# Fitting a minibinder to ADP-ribose pyrophosphatase

The surface covered by this binder offered a hydrophobic, partly aromatic patch, a cluster of acidic side chains, and a loop bearing a histidine. It belonged to an ADP-ribose pyrophosphatase from Pseudomonadota, and the binder was a 75-residue helical minibinder.

Target sequence: MKCGFVHWNNPIPVVAAIVEHDGDIALIQNVGWPDNWFGLVTGFLESGEMPAEAVLREVEEEIGLQATLQSYVGMYEFYRSNQLIIAYHVTVESHEVNLDRHEIADQKWVPITEVQPWSAGTGKALRDWLKTKGIDRDLEEFGTTNT

Starting binder: NRELIENFFRKSLEALRRFIRELREAAADGGDGADAFAADDDDDDDDDAGSAAYRIYRLMRKLMFKLWMFLDMLL

Predicted complex (target, then binder):
């Protein structure tokens, strides 16, 4: 029955969270990333899970905070890895993270008045969300670090 | 890029080994009760969700996802 299995090459759905608390955005560094790489909380959409549920779960798993869904931001792509990125804005109750150190090496809070969106992956979601706050910033190369 | 990829794999393996060690230590630390895993289980909502094998599998899946993202960002 092996010949009954078909790879349809559909994009793999992933969720991304713009995590806000009191005007700051959480950026994280995954284990193994260079010291200057910080990006959004992301993860796979799981079987039987709605994207909004997945994004709240990933925030809790990775940074240990319960989040409230605020808005849908948009759909984007990780070009090379054939992934559909479904991005949301969420808020959390505090800055006191509890990182899952098996996946997350570091985390920082960056004020929305300073955060710099990036051109690769989820950076377009951040740029678009900032526009809804009246902040219009150009995309910069990922890895410039102190967004 | 070779050094960045090698570092990613090394750090990922370290994280996985640490996770497995922590699971073994948690099992041993529950030893005052006969089976700490069974003692705090409310009922059968998620039969396999708490098993050591399933938790290792989930971490491996997440690290693979982060590898794909890392390669996408690197290239």
């Amino acid at each position: 029955m092996k010949c009954g299995f078909v790879h349809w090459n559909n994009p793999i759905p992933v969720v991304a969270a713009i995590v806000e608390h009191d005007g700051d955005i959480a950026l994280i560094q995954n284990v193994g990333w260079p010291d200057n790489w910080f990006g959004l909380v992301t993860g796979f959409l799981e079987s039987g899970e709605m994207p909004a549920e997945a994004v709240l779960r990933e925030v809790e798993e990775e940074i240990g905070l319960q989040a409230t869904l605020q808005s849908y931001v948009g759909m984007y792509e990780f070009y090379r890895s054939n992934q559909l990125i479904i991005a949301y804005h969420v808020t959390v109750e505090s800055h006191e993270v509890n990182l899952d150190r098996h996946e997350i090496a570091d985390q920082k809070w960056v004020p929305i008045t300073e955060v710099q969106p990036w051109s690769a992956g989820t950076g377009k979601a951040l740029r678009d969300w900032l526009k809804t706050k009246g902040i219009d910033r150009d995309l910069e190369e990922f890895g410039t670090t102190n967004t | 890029n070779r050094e960045l990829i090698e570092n990613f794999f090394r750090k990922s393996l370290e994280a996985l080994r640490r996770f497995i060690r922590e699971l073994r230590e948690a099992a041993a630390d529950g030893g005052d009760g006969a089976d700490a895993f069974a003692a705090d289980d409310d009922d059968d909502d998620d039969d396999d969700a708490g098993s050591a094998a399933y938790r290792i599998y989930r971490l491996m899946r997440k690290l693979m996802f982060k590898l794909w993202m890392f390669l996408d960002m690197l290239l």

Every structure and outcome here was computed, so calling a design better describes its predicted interface, with no experiment behind it.

The binder's third helix laid Phe65, Trp68, Met69, Phe70, Met73 and Leu74 across a patch that included target Trp33, Trp37, Phe44 and Phe78. Its Arg58, Arg61, Lys62 and Lys66 faced target glutamates, while its first helix ran past the target loops holding Gly32 and His102.

Each variant was built on the best design so far, the current lead, and its mutations were carried forward only if it improved on that lead.

## 1. Ala15→Ser + Phe19→Leu

With Ala15→Ser + Phe19→Leu, both in the first helix, the modelled interaction got stronger. Both positions had packed against target His102 and still did, but the serine added a hydrogen bond to that residue's backbone. A small hydroxyl suits an exposed loop backbone, although the paired change left the credit uncertain. This variant became the current lead.

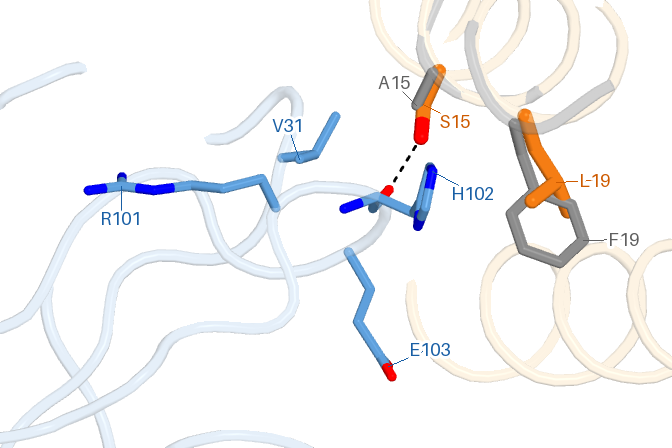
Ala15→Ser + Phe19→Leu beside target Arg101, His102 and Glu103, with old side chains gray, new ones orange and target residues blue. In every panel, a dashed line is a polar contact in that particular model; the text follows the consensus of the predictions, so the two can differ.

## 2. Phe65→Leu + Leu75→Gln

Phe65→Leu + Leu75→Gln, in the third helix and at the binder's tail, left predicted affinity about level. The leucine kept target Val14, Gly43 and Phe44 but no longer reached Thr42 or Gln83. The glutamine rested against target Arg80 in place of a backbone hydrogen bond. Apparently position 65 could manage without an aromatic ring.

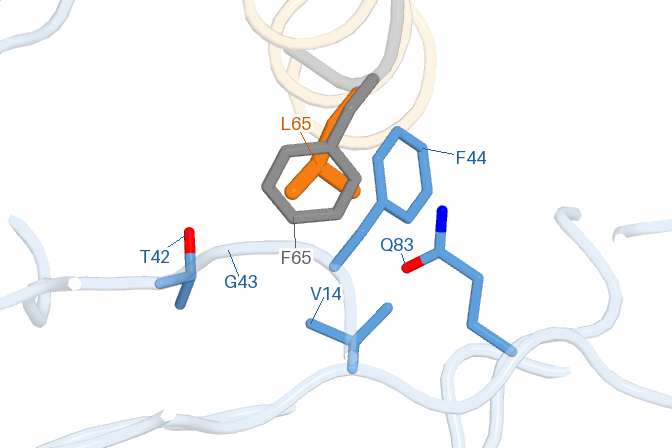
Phe65→Leu among target Val14, Thr42, Gly43, Phe44 and Gln83.

## 3. Glu22→Gln + Leu59→Phe + Leu63→Ala + Leu74→Lys

Computed binding went down sharply with Glu22→Gln + Leu59→Phe + Leu63→Ala + Leu74→Lys. In the lead, first-helix Glu22 hydrogen-bonded to target His102, while third-helix Leu59 packed against it and Leu63 grazed it. Binder Leu74 lay on target Trp37. The variant had no reliable placement, so no single cause could be identified.

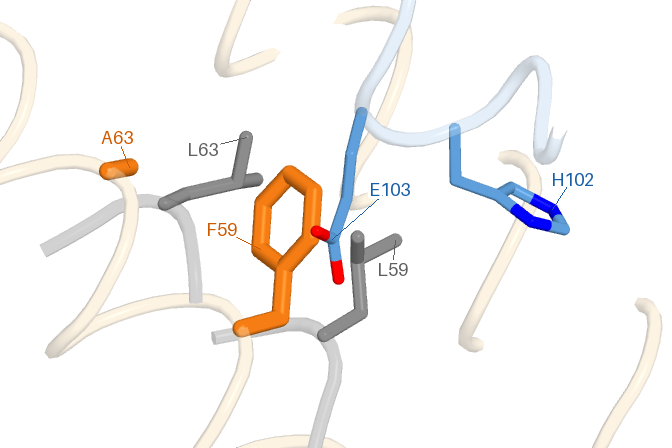
Leu59→Phe + Leu63→Ala near target His102 and Glu103.

## 4. Leu19→Met + Leu59→Val + Leu74→Ala + Leu75→Arg

Leu19→Met + Leu59→Val + Leu74→Ala + Leu75→Arg brought a large predicted loss. The methionine and valine still touched target His102, the valine adding Glu103. At the far end of the third helix, however, the alanine hardly reached target Trp37, and the terminal arginine sat beside the equally positive target Arg80. Lost packing and charge repulsion may both have contributed.

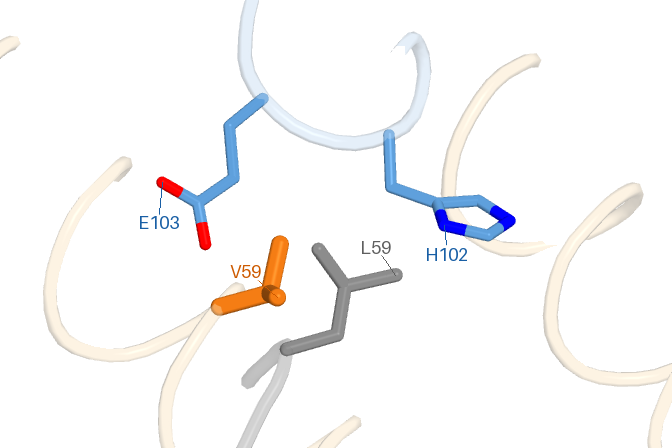
Leu59→Val beside target His102 and Glu103.

## 5. Phe8→Ile + Leu75→Val

By the model, Phe8→Ile + Leu75→Val made the design much less likely to bind. First-helix Phe8 had covered target Gly32 and Trp33, whereas the shorter isoleucine reached only Gly32. The terminal valine packed on target Arg80 without the former backbone hydrogen bond, and binder Trp68 lost target Ile12 and Phe44. Reduced aromatic packing was a plausible cause.

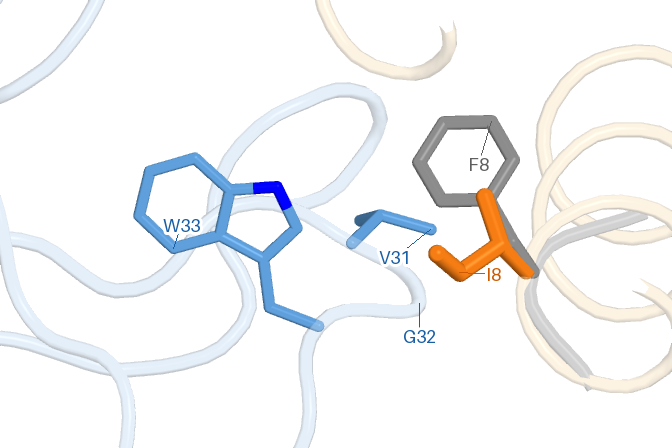
Phe8→Ile against target Val31, Gly32 and Trp33.

## 6. Lys62→Arg + Lys66→Leu

Predicted affinity fell steeply for Lys62→Arg + Lys66→Leu, and no dependable complex emerged. Both lysines had projected from the third helix into the acidic cluster. Binder Lys62 paired with target Glu58, Glu61 and Glu103, and Lys66 with target Glu62 and Glu103, besides hydrogen-bonding to Asn30. Arginine keeps the charge, while leucine can make none of these bonds, so it was the likelier cause.

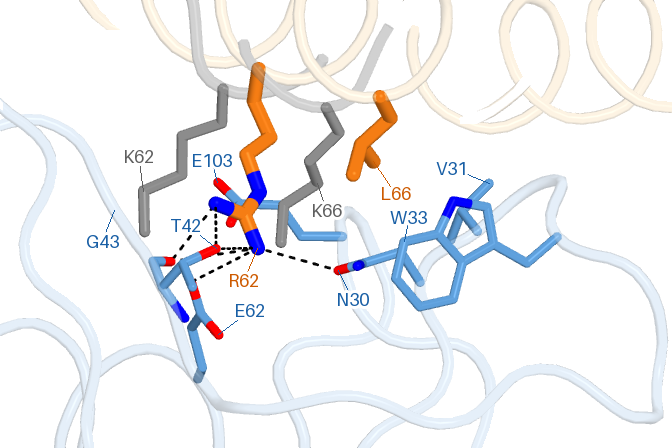
Lys62→Arg + Lys66→Leu near target Asn30, Thr42, Glu62 and Glu103.

## 7. Phe8→Asn + Leu63→Lys

Phe8→Asn + Leu63→Lys made the modelled interaction much weaker. Each new side chain gained a hydrogen bond to the target backbone, the asparagine at Gly32 and the lysine at His102. Yet position 8 again lost target Trp33, and binder Trp68 again left target Ile12. The new polar bonds seemed poor compensation for that packing.

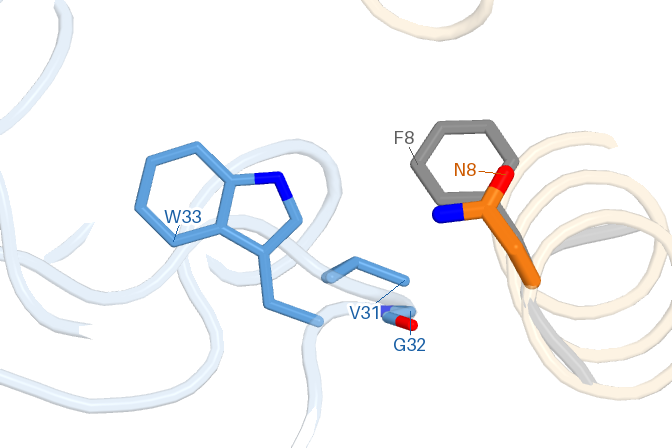
Phe8→Asn next to target Val31, Gly32 and Trp33.

## 8. Leu59→Ala + Leu63→Arg + Phe65→Leu + Phe70→Arg

A large predicted loss followed Leu59→Ala + Leu63→Arg + Phe65→Leu + Phe70→Arg, all in the third helix. The model could not place this binder with confidence. Leucine at 65 had been tolerated before, which pointed toward the other mutations. These altered two side chains near target His102 and put a charge where Phe70 had packed on target Trp33 and Trp37.

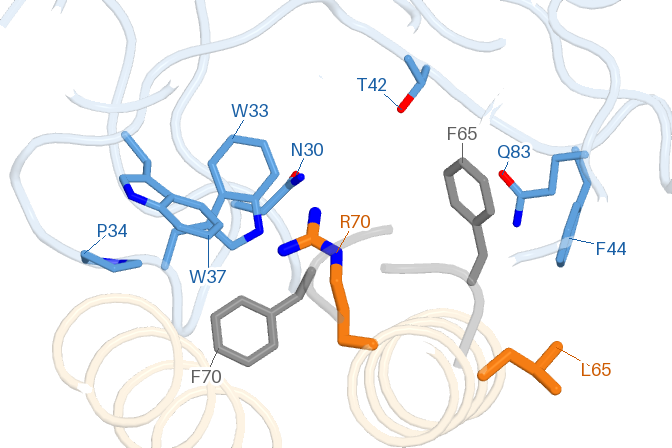
Phe65→Leu + Phe70→Arg, laid onto the earlier design's pose, near target Trp33, Trp37, Thr42 and Phe44.

## 9. Lys66→Ile + Leu75→Asp

With Lys66→Ile + Leu75→Asp, computed binding went down. The isoleucine packed on target Asn30 and Trp33 but gave up the lysine's hydrogen bond and its salt bridges to target Glu62 and Glu103. The terminal aspartate did form a salt bridge with target Arg80. An ion pair at the edge probably could not replace a charge within the acidic cluster.

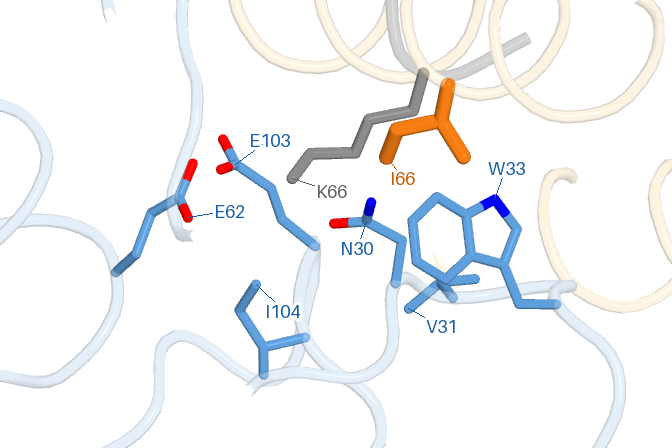
Lys66→Ile among target Asn30, Trp33, Glu62 and Glu103.

## 10. Lys62→Arg + Phe65→Leu

Lys62→Arg + Phe65→Leu made no real difference to predicted affinity. The arginine kept the lysine's salt bridges and added one to target Glu62, while the leucine covered only target Gly43 and Phe44. Since arginine was tolerated here, the leucine at 66 looked more responsible for the loss in variant 6.

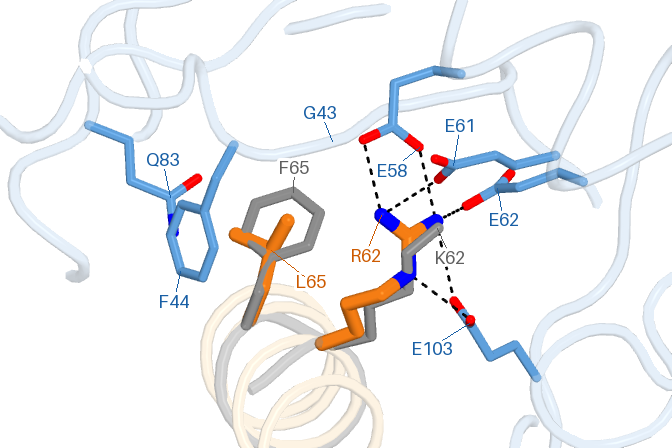
Lys62→Arg + Phe65→Leu with target Phe44, Glu58, Glu61, Glu62 and Glu103.

## 11. Asp32→Pro + Asp40→His + Phe65→Leu + Phe70→Met

Predicted affinity rose with Asp32→Pro + Asp40→His + Phe65→Leu + Phe70→Met. Binder positions 32, in a loop, and 40, in the second helix, made no lasting target contact before or after. The leucine kept the phenylalanine's partners except target Gln83, and the flexible methionine still lay on target Trp33 and Trp37.

Elsewhere, binder Phe8 reached target Val31, and the backbone of binder Lys66 hydrogen-bonded to target Trp33. The helices may have settled more closely, but the contacts did not single out a mutation. The whole set passed into the current lead.

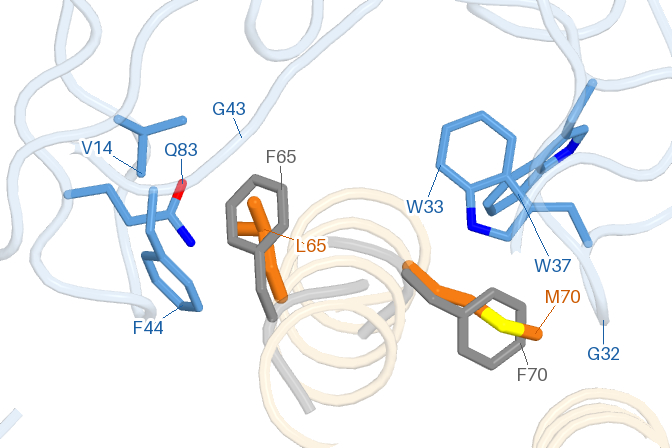
Phe65→Leu + Phe70→Met against target Val14, Trp33, Trp37 and Phe44.

## 12. Leu4→Val + Lys66→Tyr

Leu4→Val + Lys66→Tyr weakened the modelled interaction. Near the start of the first helix, the valine still packed on target Pro34. The tyrosine hydrogen-bonded to target Glu62 and Glu103 in place of salt bridges and lost the hydrogen bond to Asn30. A neutral donor seemed to serve these acids less well than a positive charge.

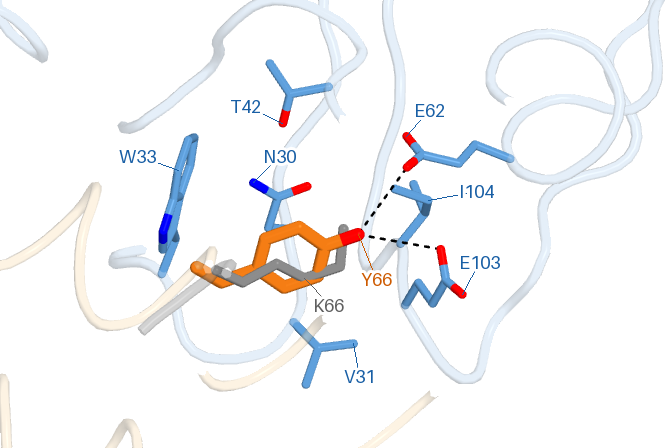
Lys66→Tyr near target Asn30, Trp33, Glu62 and Glu103.

## 13. Leu63→His + Met73→Ile

Leu63→His + Met73→Ile, both in the third helix, delivered a predicted gain. Where the leucine had only brushed target His102, the histidine hydrogen-bonded to its backbone. The methionine had been touching target Trp37 and Phe142, and the branched isoleucine reached Phe78 and Ala120 as well.

Binder Lys66 also gained hydrogen bonds to target Thr42. Either mutation could have helped, though lysine at 63 had made a similar backbone bond without rescuing variant 7. Both were kept in the current lead.

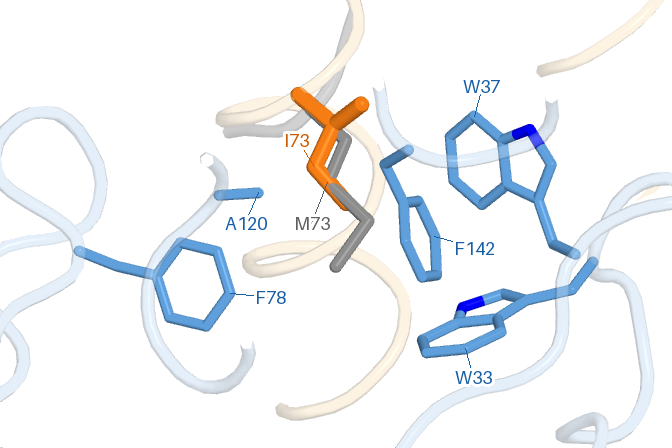
Met73→Ile among target Trp37, Phe78, Ala120 and Phe142.

## 14. Arg61→Asn + Lys62→Tyr

The design was less likely to bind, by the model, after Arg61→Asn + Lys62→Tyr. The asparagine stayed on target Phe44 but lost the salt bridge to Glu46. The tyrosine traded salt bridges with target Glu58, Glu62 and Glu103 for hydrogen bonds to Asn30 and Glu62. Removing positive charge from this stretch of the third helix probably explained the decline.

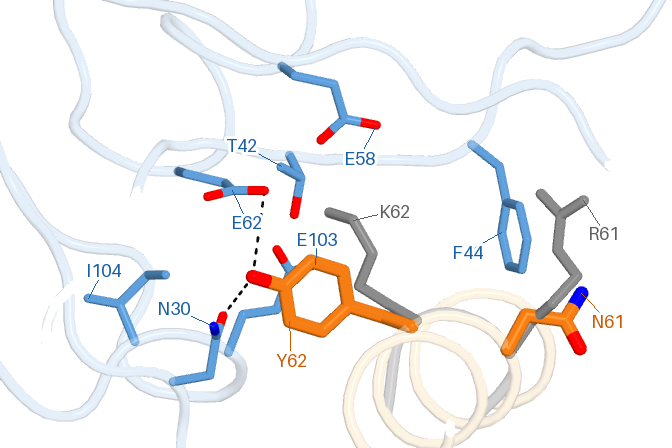
Arg61→Asn + Lys62→Tyr beside target Asn30, Phe44, Glu58, Glu62 and Glu103.

## 15. Phe8→Leu + Arg61→Tyr + Lys66→Glu + Asp72→Ser

Computed binding dropped heavily with Phe8→Leu + Arg61→Tyr + Lys66→Glu + Asp72→Ser, leaving no trustworthy pose. The changes removed the ring on target Trp33 and the charge facing target Glu46, and put an acid where lysine had paired with target Glu62. They also replaced third-helix Asp72, which had hydrogen-bonded to the backbone of target Arg80 and Ser81. Any of these might have been costly.

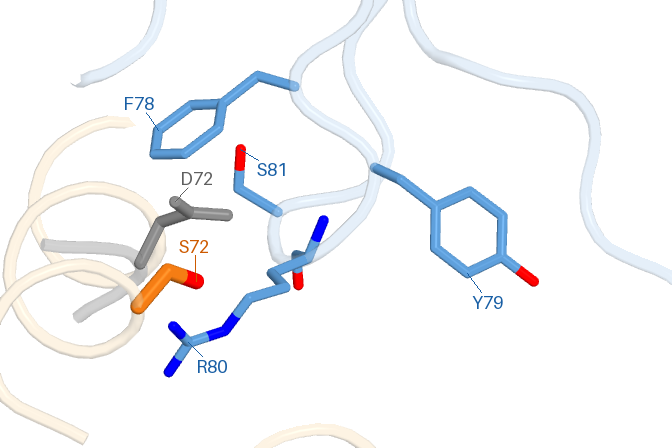
Asp72→Ser near target Phe78, Tyr79, Arg80 and Ser81.

## 16. Phe8→His + Lys66→Met

For Phe8→His + Lys66→Met, predicted affinity fell. The histidine touched target Gly32 but missed Trp33. The methionine kept only packing on target Asn30, without the lysine's hydrogen bonds or salt bridge. Binder Met69 and Met70 lost target Trp33 too. Similar shapes apparently did not substitute for the original chemistry.

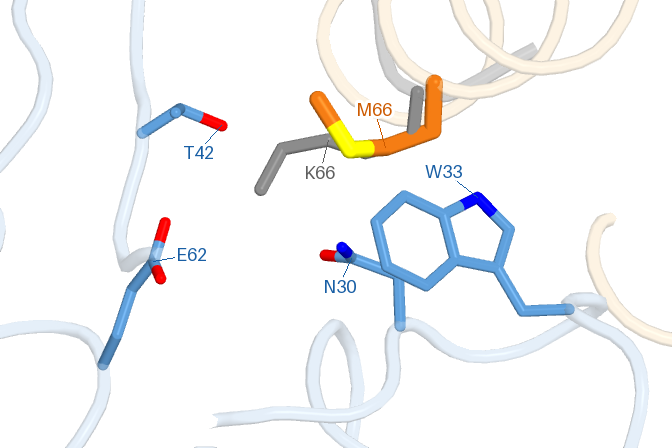
Lys66→Met with target Asn30, Trp33, Thr42 and Glu62.

## 17. Leu59→Tyr + Lys62→Tyr + Leu65→His + Trp68→Val

The modelled interaction became far weaker with Leu59→Tyr + Lys62→Tyr + Leu65→His + Trp68→Val, and the binder's position was uncertain. Along the third helix, these mutations added bulk beside target His102, removed a charge from the acidic cluster, put a polar ring by target Val14, and shrank the side chain covering target Ile12 and Phe44. Their effects could not be separated.

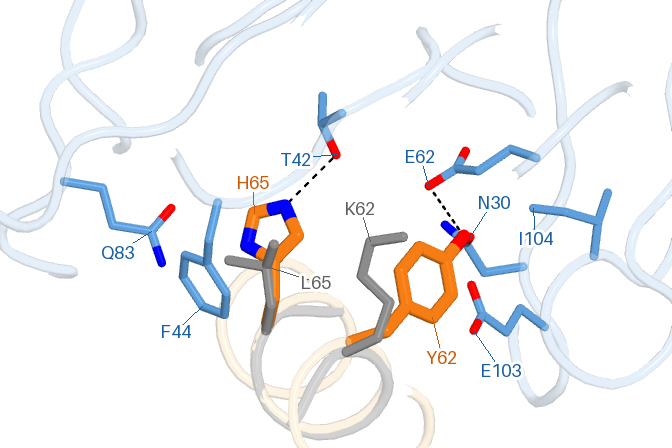
Lys62→Tyr + Leu65→His near target Asn30, Phe44, Glu62 and Glu103.

## 18. Leu19→Phe + Leu75→Gln

Computed binding held roughly steady under Leu19→Phe + Leu75→Gln. The restored phenylalanine packed on target His102 as the leucine had, and the terminal glutamine was just as loosely associated with target Arg80. This hinted that Ser15 had mattered more than Leu19 in variant 1, although the background had since changed.

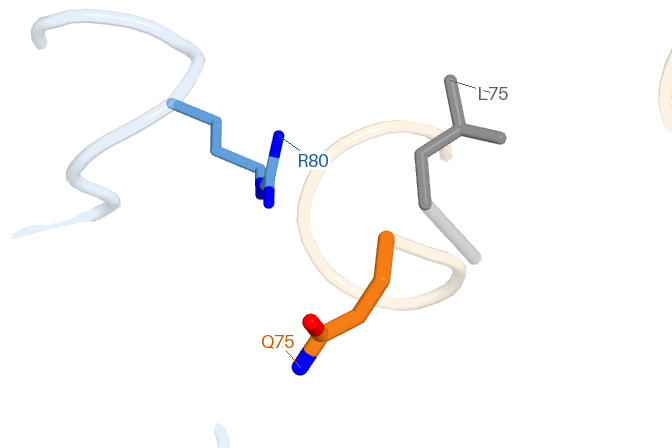
Leu75→Gln beside target Arg80.

## What the predictions favored

The best design was variant 13, with a confidently modelled interface and a large predicted gain over the start. It carried Ala15→Ser + Phe19→Leu + Asp32→Pro + Asp40→His + Leu63→His + Phe65→Leu + Phe70→Met + Met73→Ile.

Final binder: NRELIENFFRKSLESLRRLIRELREAAADGGPGADAFAAHDDDDDDDDAGSAAYRIYRLMRKHMLKLWMMLDILL

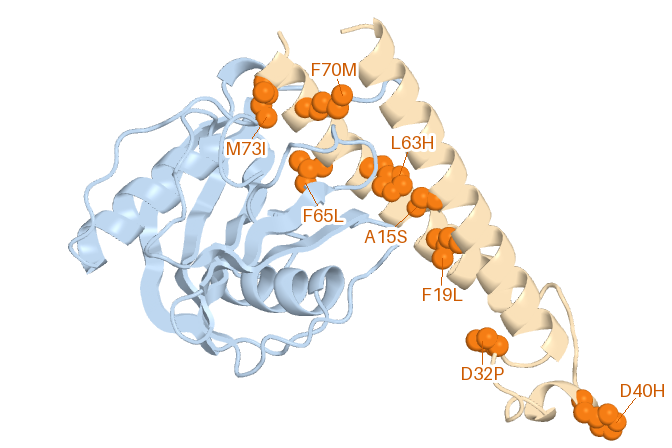
The whole final complex, with the target pale blue, the binder pale orange and side chains that differ from the start as orange spheres.

Because mutations always came in groups, these preferences remained inferences. The predictions favored positive charge at binder positions 61, 62 and 66, facing the target's glutamates. Lysine or arginine served at 62, while every variant that replaced Lys66 lost ground.

They also favored hydrophobic coverage: Phe8 on target Gly32 and Trp33, leucine or phenylalanine at 65 and Trp68 by target Phe44, and Met69, Met70, Ile73 and Leu74 over the region around target Trp33, Trp37 and Phe78. Around target His102, the best design combined packing from Leu59 with hydrogen bonds from Ser15, Glu22 and His63, while its Asp72 held the backbone of target Arg80 and Ser81.

The changes to avoid, by the model, were neutralizing or reversing the charges facing the acidic cluster, replacing Phe8 or Leu59, and putting charged or much smaller side chains on the aromatic patch. New hydrogen bonds accompanied predicted gains only when that packing and charge pairing were largely preserved.